# A nanobody interface with an archaeal YCII-related protein

The target is a YCII-related domain-containing protein from a Nitrososphaeria archaeon.

Target sequence: MGMEQHYYVVILEPVGDQSEAAKHRAEHLAYLEEQKRRGKLLLGGRFTDGSGGMYILLVSDRTEAEEIANKDPYCRLGFRAPKIKEWERTF

Starting nanobody, numbered sequentially along the chain: DVQLVESGGGLVQPGGSLRLSCAASGRTDSIAIMGWFRQAPGKEREFVVAINRYGYAADAVSLEGRFTISRDNAKNTVYLQINSLRPEDTAVYYCASGGLMTDESGRPSLRADYWGQGTLVTVSS

The two are predicted to dock like this:
Amino acid sequence: MGMEQHYYVVILEPVGDQSEAAKHRAEHLAYLEEQKRRGKLLLGGRFTDGSGGMYILLVSDRTEAEEIANKDPYCRLGFRAPKIKEWERTF
Amino acid sequence: DVQLVESGGGLVQPGGSLRLSCAASGRTDSIAIMGWFRQAPGKEREFVVAINRYGYAADAVSLEGRFTISRDNAKNTVYLQINSLRPEDTAVYYCASGGLMTDESGRPSLRADYWGQGTLVTVSS
């Protein structure tokens, strides 16, 4: 019996002006690419209205989703506050 | 390996002001976010405000802007200015450090890795 995994939507809510965050974009993207390589991140992107971004995780539980989100350079440095919701994939 | 020490609590009359301080020591080079929680008697601990290294803050909407956080990076210290104090602000105020989060209601919060011991603020007539 394999480990059951669940989908989590992580929305990265901006905290204050994002001009300083932009200097850390490469580190943020590298972190997300590593999570994708490890099979933990499925999709990621920005909202077109500039209000932040989101990604979808496939992980064992909410605790793992929170750990991944908190280690994101954008969240660790306080530029974004992650909003995490468990999601059931229909399509 | 990080210690947080609060100070500045005390007894104050309604309408007054108080300034709390939280000094961090130890491995402070890794502290990007510092903030405050409070716990009123008989209530759950609640998030008040946090500030990142660049001076941007995330605060609880219910506090109506009466709470102002500031940070002195050279001293590894954050300050909480509490104005127009009300009896319902009576609580133990805790300094915390960790990562920003949103709670299940979509409001800002902090996933604290480190906690101070707390400082009591009492607002009484």

All structures and binding effects here are a prediction model's presumably reasonable guesses, not measurements.

## The nanobody's CDR3

The first mutant, R107E, reverses the charge of a CDR3 residue that has no stable contact with the target. The change is predicted to be harmless but brings no gain, so the starting design remains the running best. Glu107 makes no lasting contact either, which probably explains the indifference.

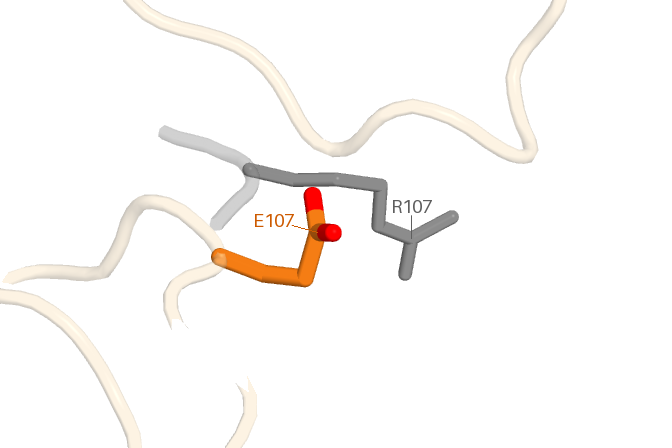
R107E, with no target residue near enough to draw; close-ups show the old side chain in gray, the new one in orange and target residues in blue. These views use one predicted model apiece and draw its polar contacts as dashes; the text goes by what most predictions agree on, which may be fewer bonds.

L100I alters the CDR3 leucine that rests against the target's Val15, Gly78 and Ala81. The calculation strongly disfavors it, and no reliable binding pose emerges. Isoleucine is just as hydrophobic but branches closer to the backbone, so shape may be the problem.

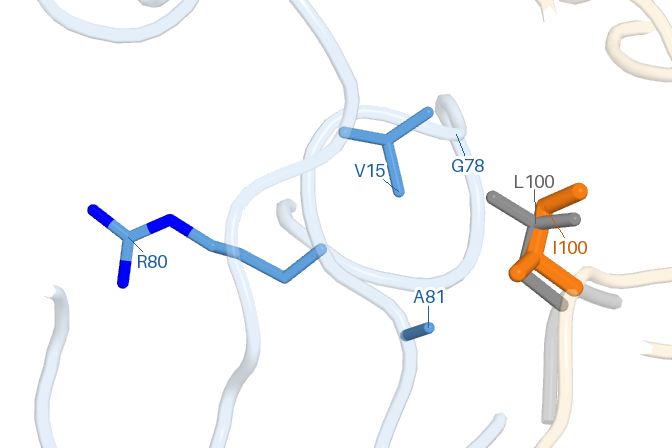
L100I beside target Val15, Gly78, Arg80 and Ala81.

L100R puts a long, charged side chain in place of the same leucine. This is predicted to be harmful, and the nanobody's placement becomes uncertain. The nonpolar patch at target Val15 and Ala81 probably offers little compensation for burying a charge.

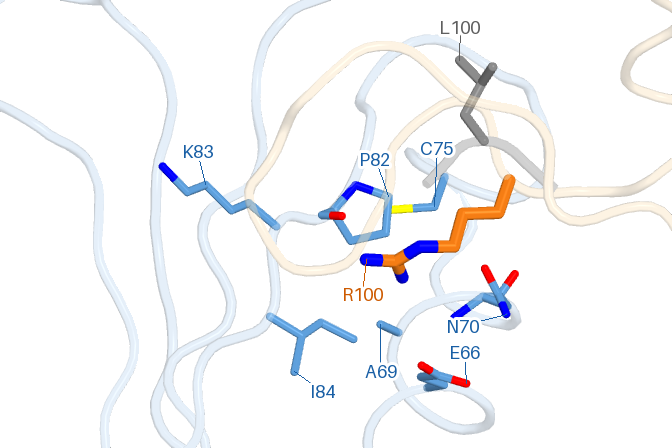
L100R laid onto the earlier pose, near target Glu66, Asn70, Cys75 and Pro82.

L100F offers that patch an aromatic ring instead of leucine. The modelled interface improves, and this mutant becomes the running best. Phe100 touches the same target residues, perhaps covering them more fully. Elsewhere, the binder's Arg111 gains a hydrogen bond to target Asn70, while its Ile33 loses contact with target Leu77.

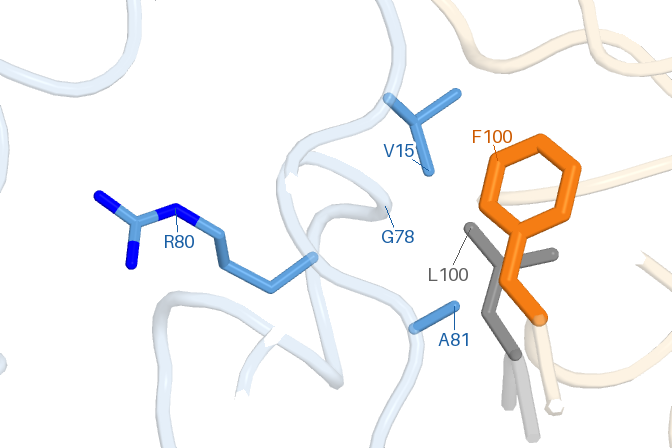
L100F beside target Val15, Gly78, Arg80 and Ala81.

## Around the target's Gly78 and Phe79

In CDR1, I33L changes an isoleucine that now lies against target Gly78. The calculation disfavors the swap. Leu33 still reaches Gly78, but the pose shifts: the binder's Phe100 picks up target Arg80, and its Arg111 loses the hydrogen bond to Asn70. Glycine lets neighbors approach the backbone closely, so even a small difference in shape may move the whole nanobody.

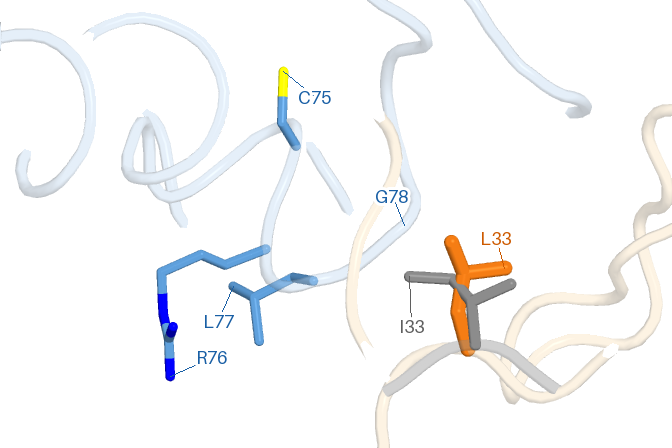
I33L with target Cys75, Arg76, Leu77 and Gly78.

Y54H shrinks the CDR2 ring that sits against target Glu20 and Phe79. The modelled interface deteriorates. His54 keeps the same partners, so the contacts alone do not explain the loss, though a smaller, more polar ring may cover Phe79 less well.

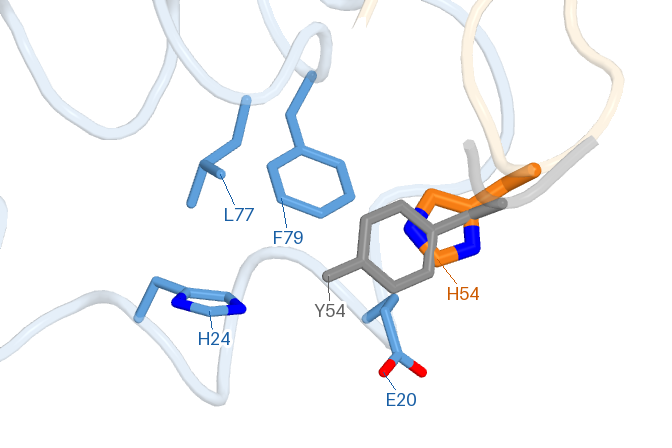
Y54H with target Glu20, His24, Leu77 and Phe79.

## Contacts at the target's Asn70 and Val15

R111P replaces the CDR3 arginine that leans on target Asn70 and hydrogen-bonds to it. The prediction is that this is very harmful, with no dependable pose left. Proline cannot supply that bond and also restricts the backbone, so either lost contact or a distorted loop could be responsible.

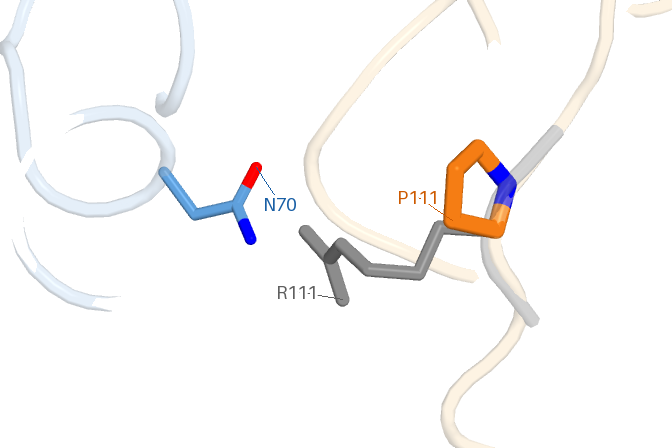
R111P laid onto the earlier pose, with target Asn70.

A58D adds a negative charge in CDR2, where alanine only grazes target Val15. It is heavily disfavored by the calculation, which cannot settle on a pose. A carboxylate may be too bulky or too poorly hydrated beside valine. A residue with little contact is not necessarily free to vary.

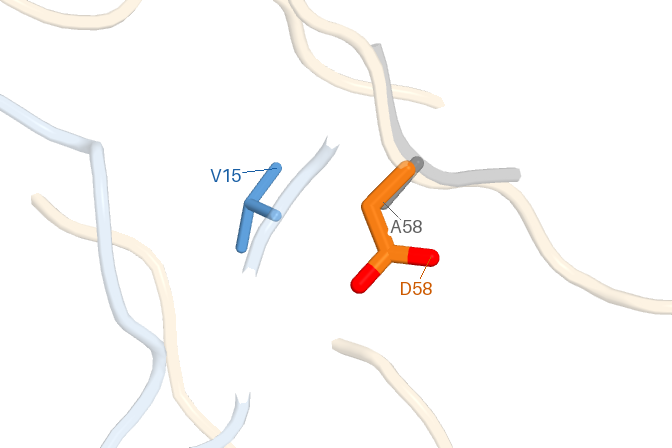
A58D next to target Val15.

Y56R replaces the CDR2 tyrosine lying along target Gly16 and Asp17. The change is predicted to be harmful. Arg56 keeps the Gly16 contact and forms a salt bridge with Asp17, but an exposed ion pair may not repay the cost of ordering a long, flexible side chain.

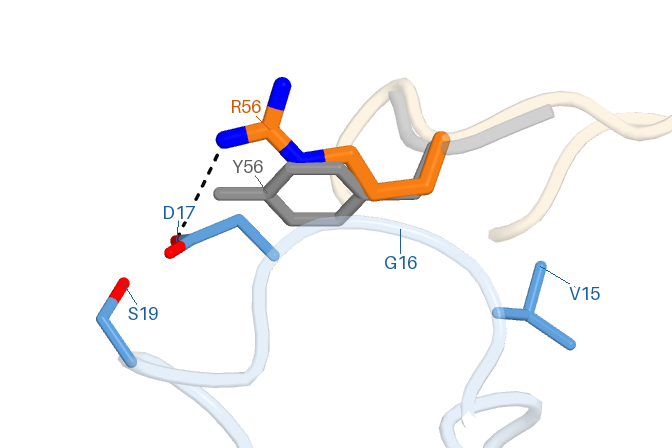
Y56R with target Val15, Gly16, Asp17 and Ser19.

F100G removes the CDR3 side chain that covers target Val15, Gly78 and Ala81. The modelled interface deteriorates sharply, and the pose is no longer trustworthy. Glycine presumably leaves the patch uncovered and loosens the loop as well.

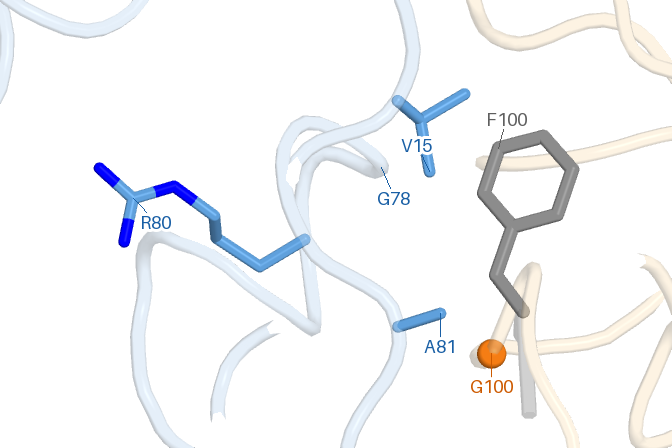
F100G laid onto the earlier pose, with target Val15, Gly78, Arg80 and Ala81.

## The target's Ala81–Lys83 strand and the Glu20 patch

M101W enlarges a CDR3 residue that just brushes target Ala81 and Pro82. The calculation strongly favors it, and the tryptophan joins Phe100 in the running best. Trp101 itself still makes only glancing contact, but its neighbor Thr102 gains packing against target Glu13 and a hydrogen bond to the Ala81 backbone. The benefit may be indirect, with the large ring steadying CDR3 against the strand.

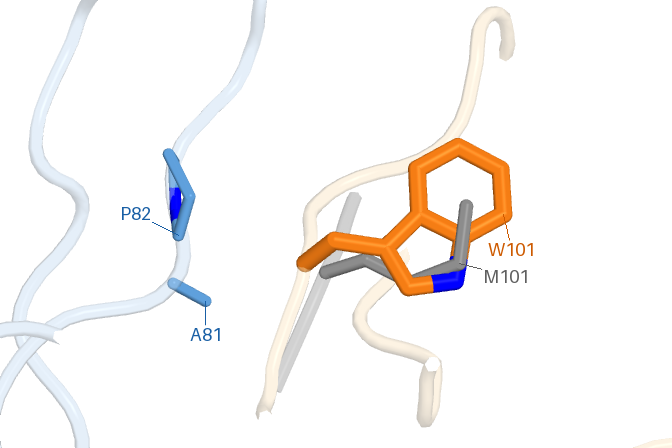
M101W beside target Ala81 and Pro82.

Back in CDR2, Y54G strips away the ring that meets target Glu20 and Phe79. This is predicted to be severely harmful, and no convincing pose remains. Taken with the histidine mutant, it suggests that this position needs a broad packing surface.

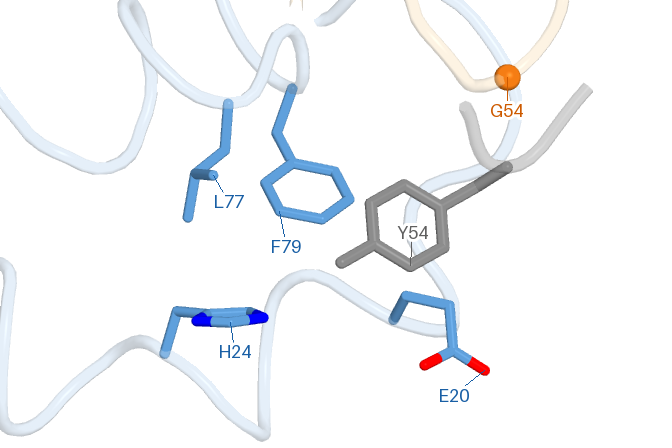
Y54G with target Glu20, His24, Leu77 and Phe79.

T102F changes a CDR3 threonine that touches target Glu13 and Lys83, hydrogen-bonds to the Ala81 backbone, and pairs backbone to backbone with Pro82. The modelled interface deteriorates greatly. Phe102 lies against Glu13, Ala81 and Lys83, but the hydrogen bonds are gone. In CDR2, Asn52 also loses its packing on target Gly78, and Tyr56 its contact with Asp17. The ring lacks threonine's hydroxyl and probably pushes the backbones apart.

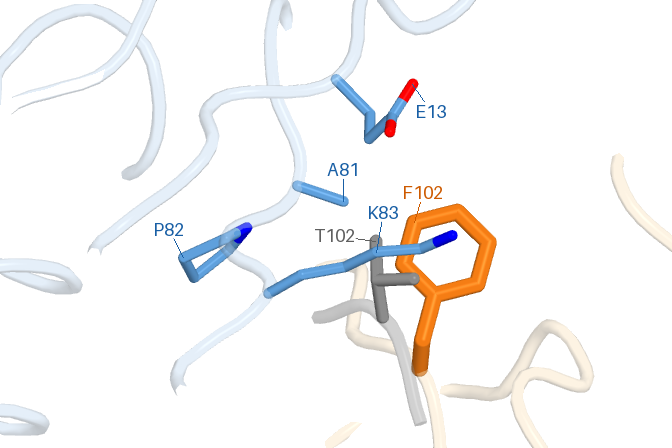
T102F with target Glu13, Ala81, Pro82 and Lys83.

## The target's loops at Val15 and Gly78

Y56N puts a short amide in place of the CDR2 tyrosine, which in the running best touches target Val15, Gly16 and Asp17. The change is predicted to be helpful and is carried forward. Asn56 hydrogen-bonds to the backbone of Val15 and Asp17 and nestles against Val15 and Phe79, while the binder's Asn52 gains a bond to the target's Leu77 backbone. A compact polar group seems to suit this loop's exposed backbone better than tyrosine's ring or arginine's charge.

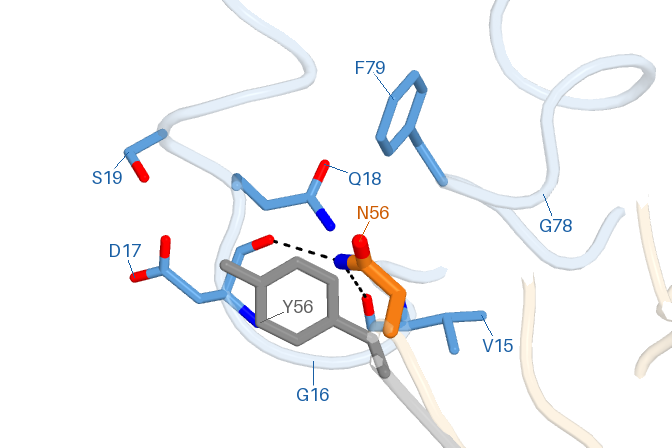
Y56N with target Val15, Gly16, Asp17 and Phe79.

I33E introduces an acid at the CDR1 isoleucine facing target Gly78. The calculation disfavors it by a wide margin and finds no reliable pose. A carboxylate pressed toward this backbone would probably shed water without finding a partner.

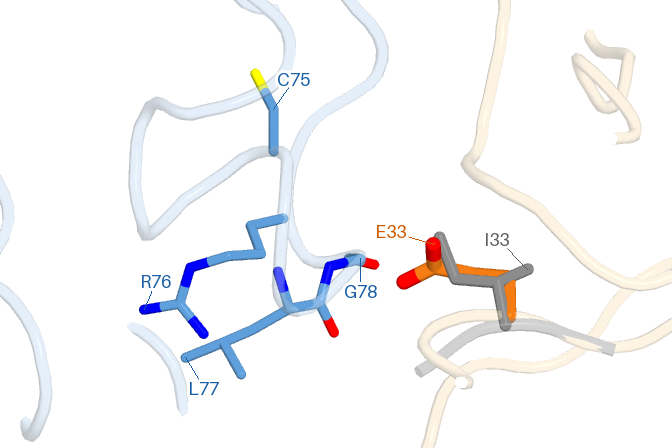
I33E laid onto the earlier pose, with target Cys75, Arg76, Leu77 and Gly78.

F100L restores the original leucine where the phenylalanine covers target Val15, Gly78 and Ala81. The reversal is predicted to be harmless, with no clear gain, so Phe100 stays. Leu100 keeps the same partners, the binder's Arg111 gains a salt bridge to target Glu66, and its Ala32 loses contact with target Leu77. Phenylalanine's earlier advantage may depend on the surrounding residues, which have since changed.

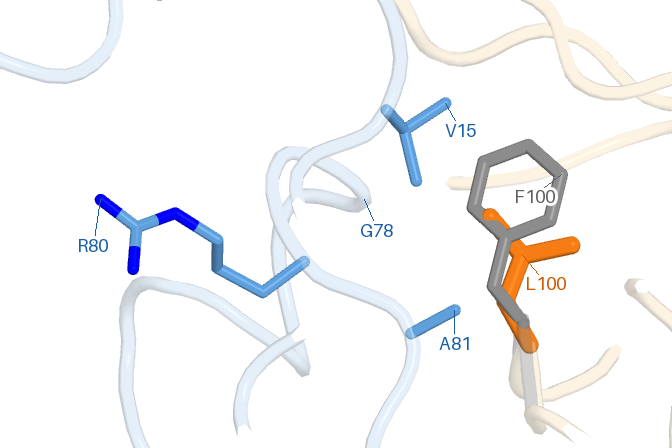
F100L beside target Val15, Gly78, Arg80 and Ala81.

## The whole interface

The best design overall carries L100F, M101W and Y56N. The calculation favors it strongly over the start and models its interface with confidence.

Final nanobody: DVQLVESGGGLVQPGGSLRLSCAASGRTDSIAIMGWFRQAPGKEREFVVAINRYGNAADAVSLEGRFTISRDNAKNTVYLQINSLRPEDTAVYYCASGGFWTDESGRPSLRADYWGQGTLVTVSS

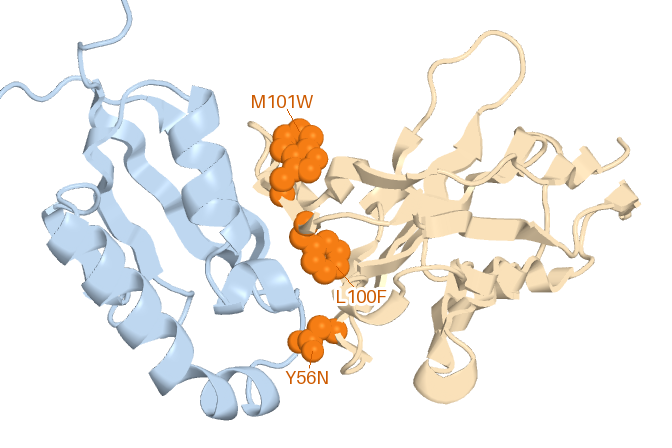
The final complex, with the target in pale blue, the binder in pale orange and the changed side chains as orange spheres.

The predictions favor a binder that combines well-fitted hydrophobic packing with hydrogen bonds to the target's backbone. The patch at target Val15, Gly78 and Ala81 calls for phenylalanine or leucine at binder position 100, rather than isoleucine, arginine or glycine. Next to it, Trp101 is preferred to methionine, and the small, polar Thr102 holds the target's strand at Ala81 and Pro82, where a bulky ring fares badly.

In CDR2, the calculation prefers the full ring of Tyr54 against target Glu20 and Phe79, and the short amide of Asn56 against the Val15–Asp17 backbone. The binder's Asn52 bonds to the backbone of target Leu77 and Gly78, and its Ala32 touches Leu77, though neither position was varied. Ile33 is the best residue tried against target Gly78, and Arg111, which reaches target Asn70, is far preferred to proline.

The changes to avoid, by these predictions, are acids at binder positions 33 and 58, arginine at 56 and 100, and glycine in place of the packing side chains at 54 and 100. The only charge change tolerated is at position 107, which makes no stable contact with the target.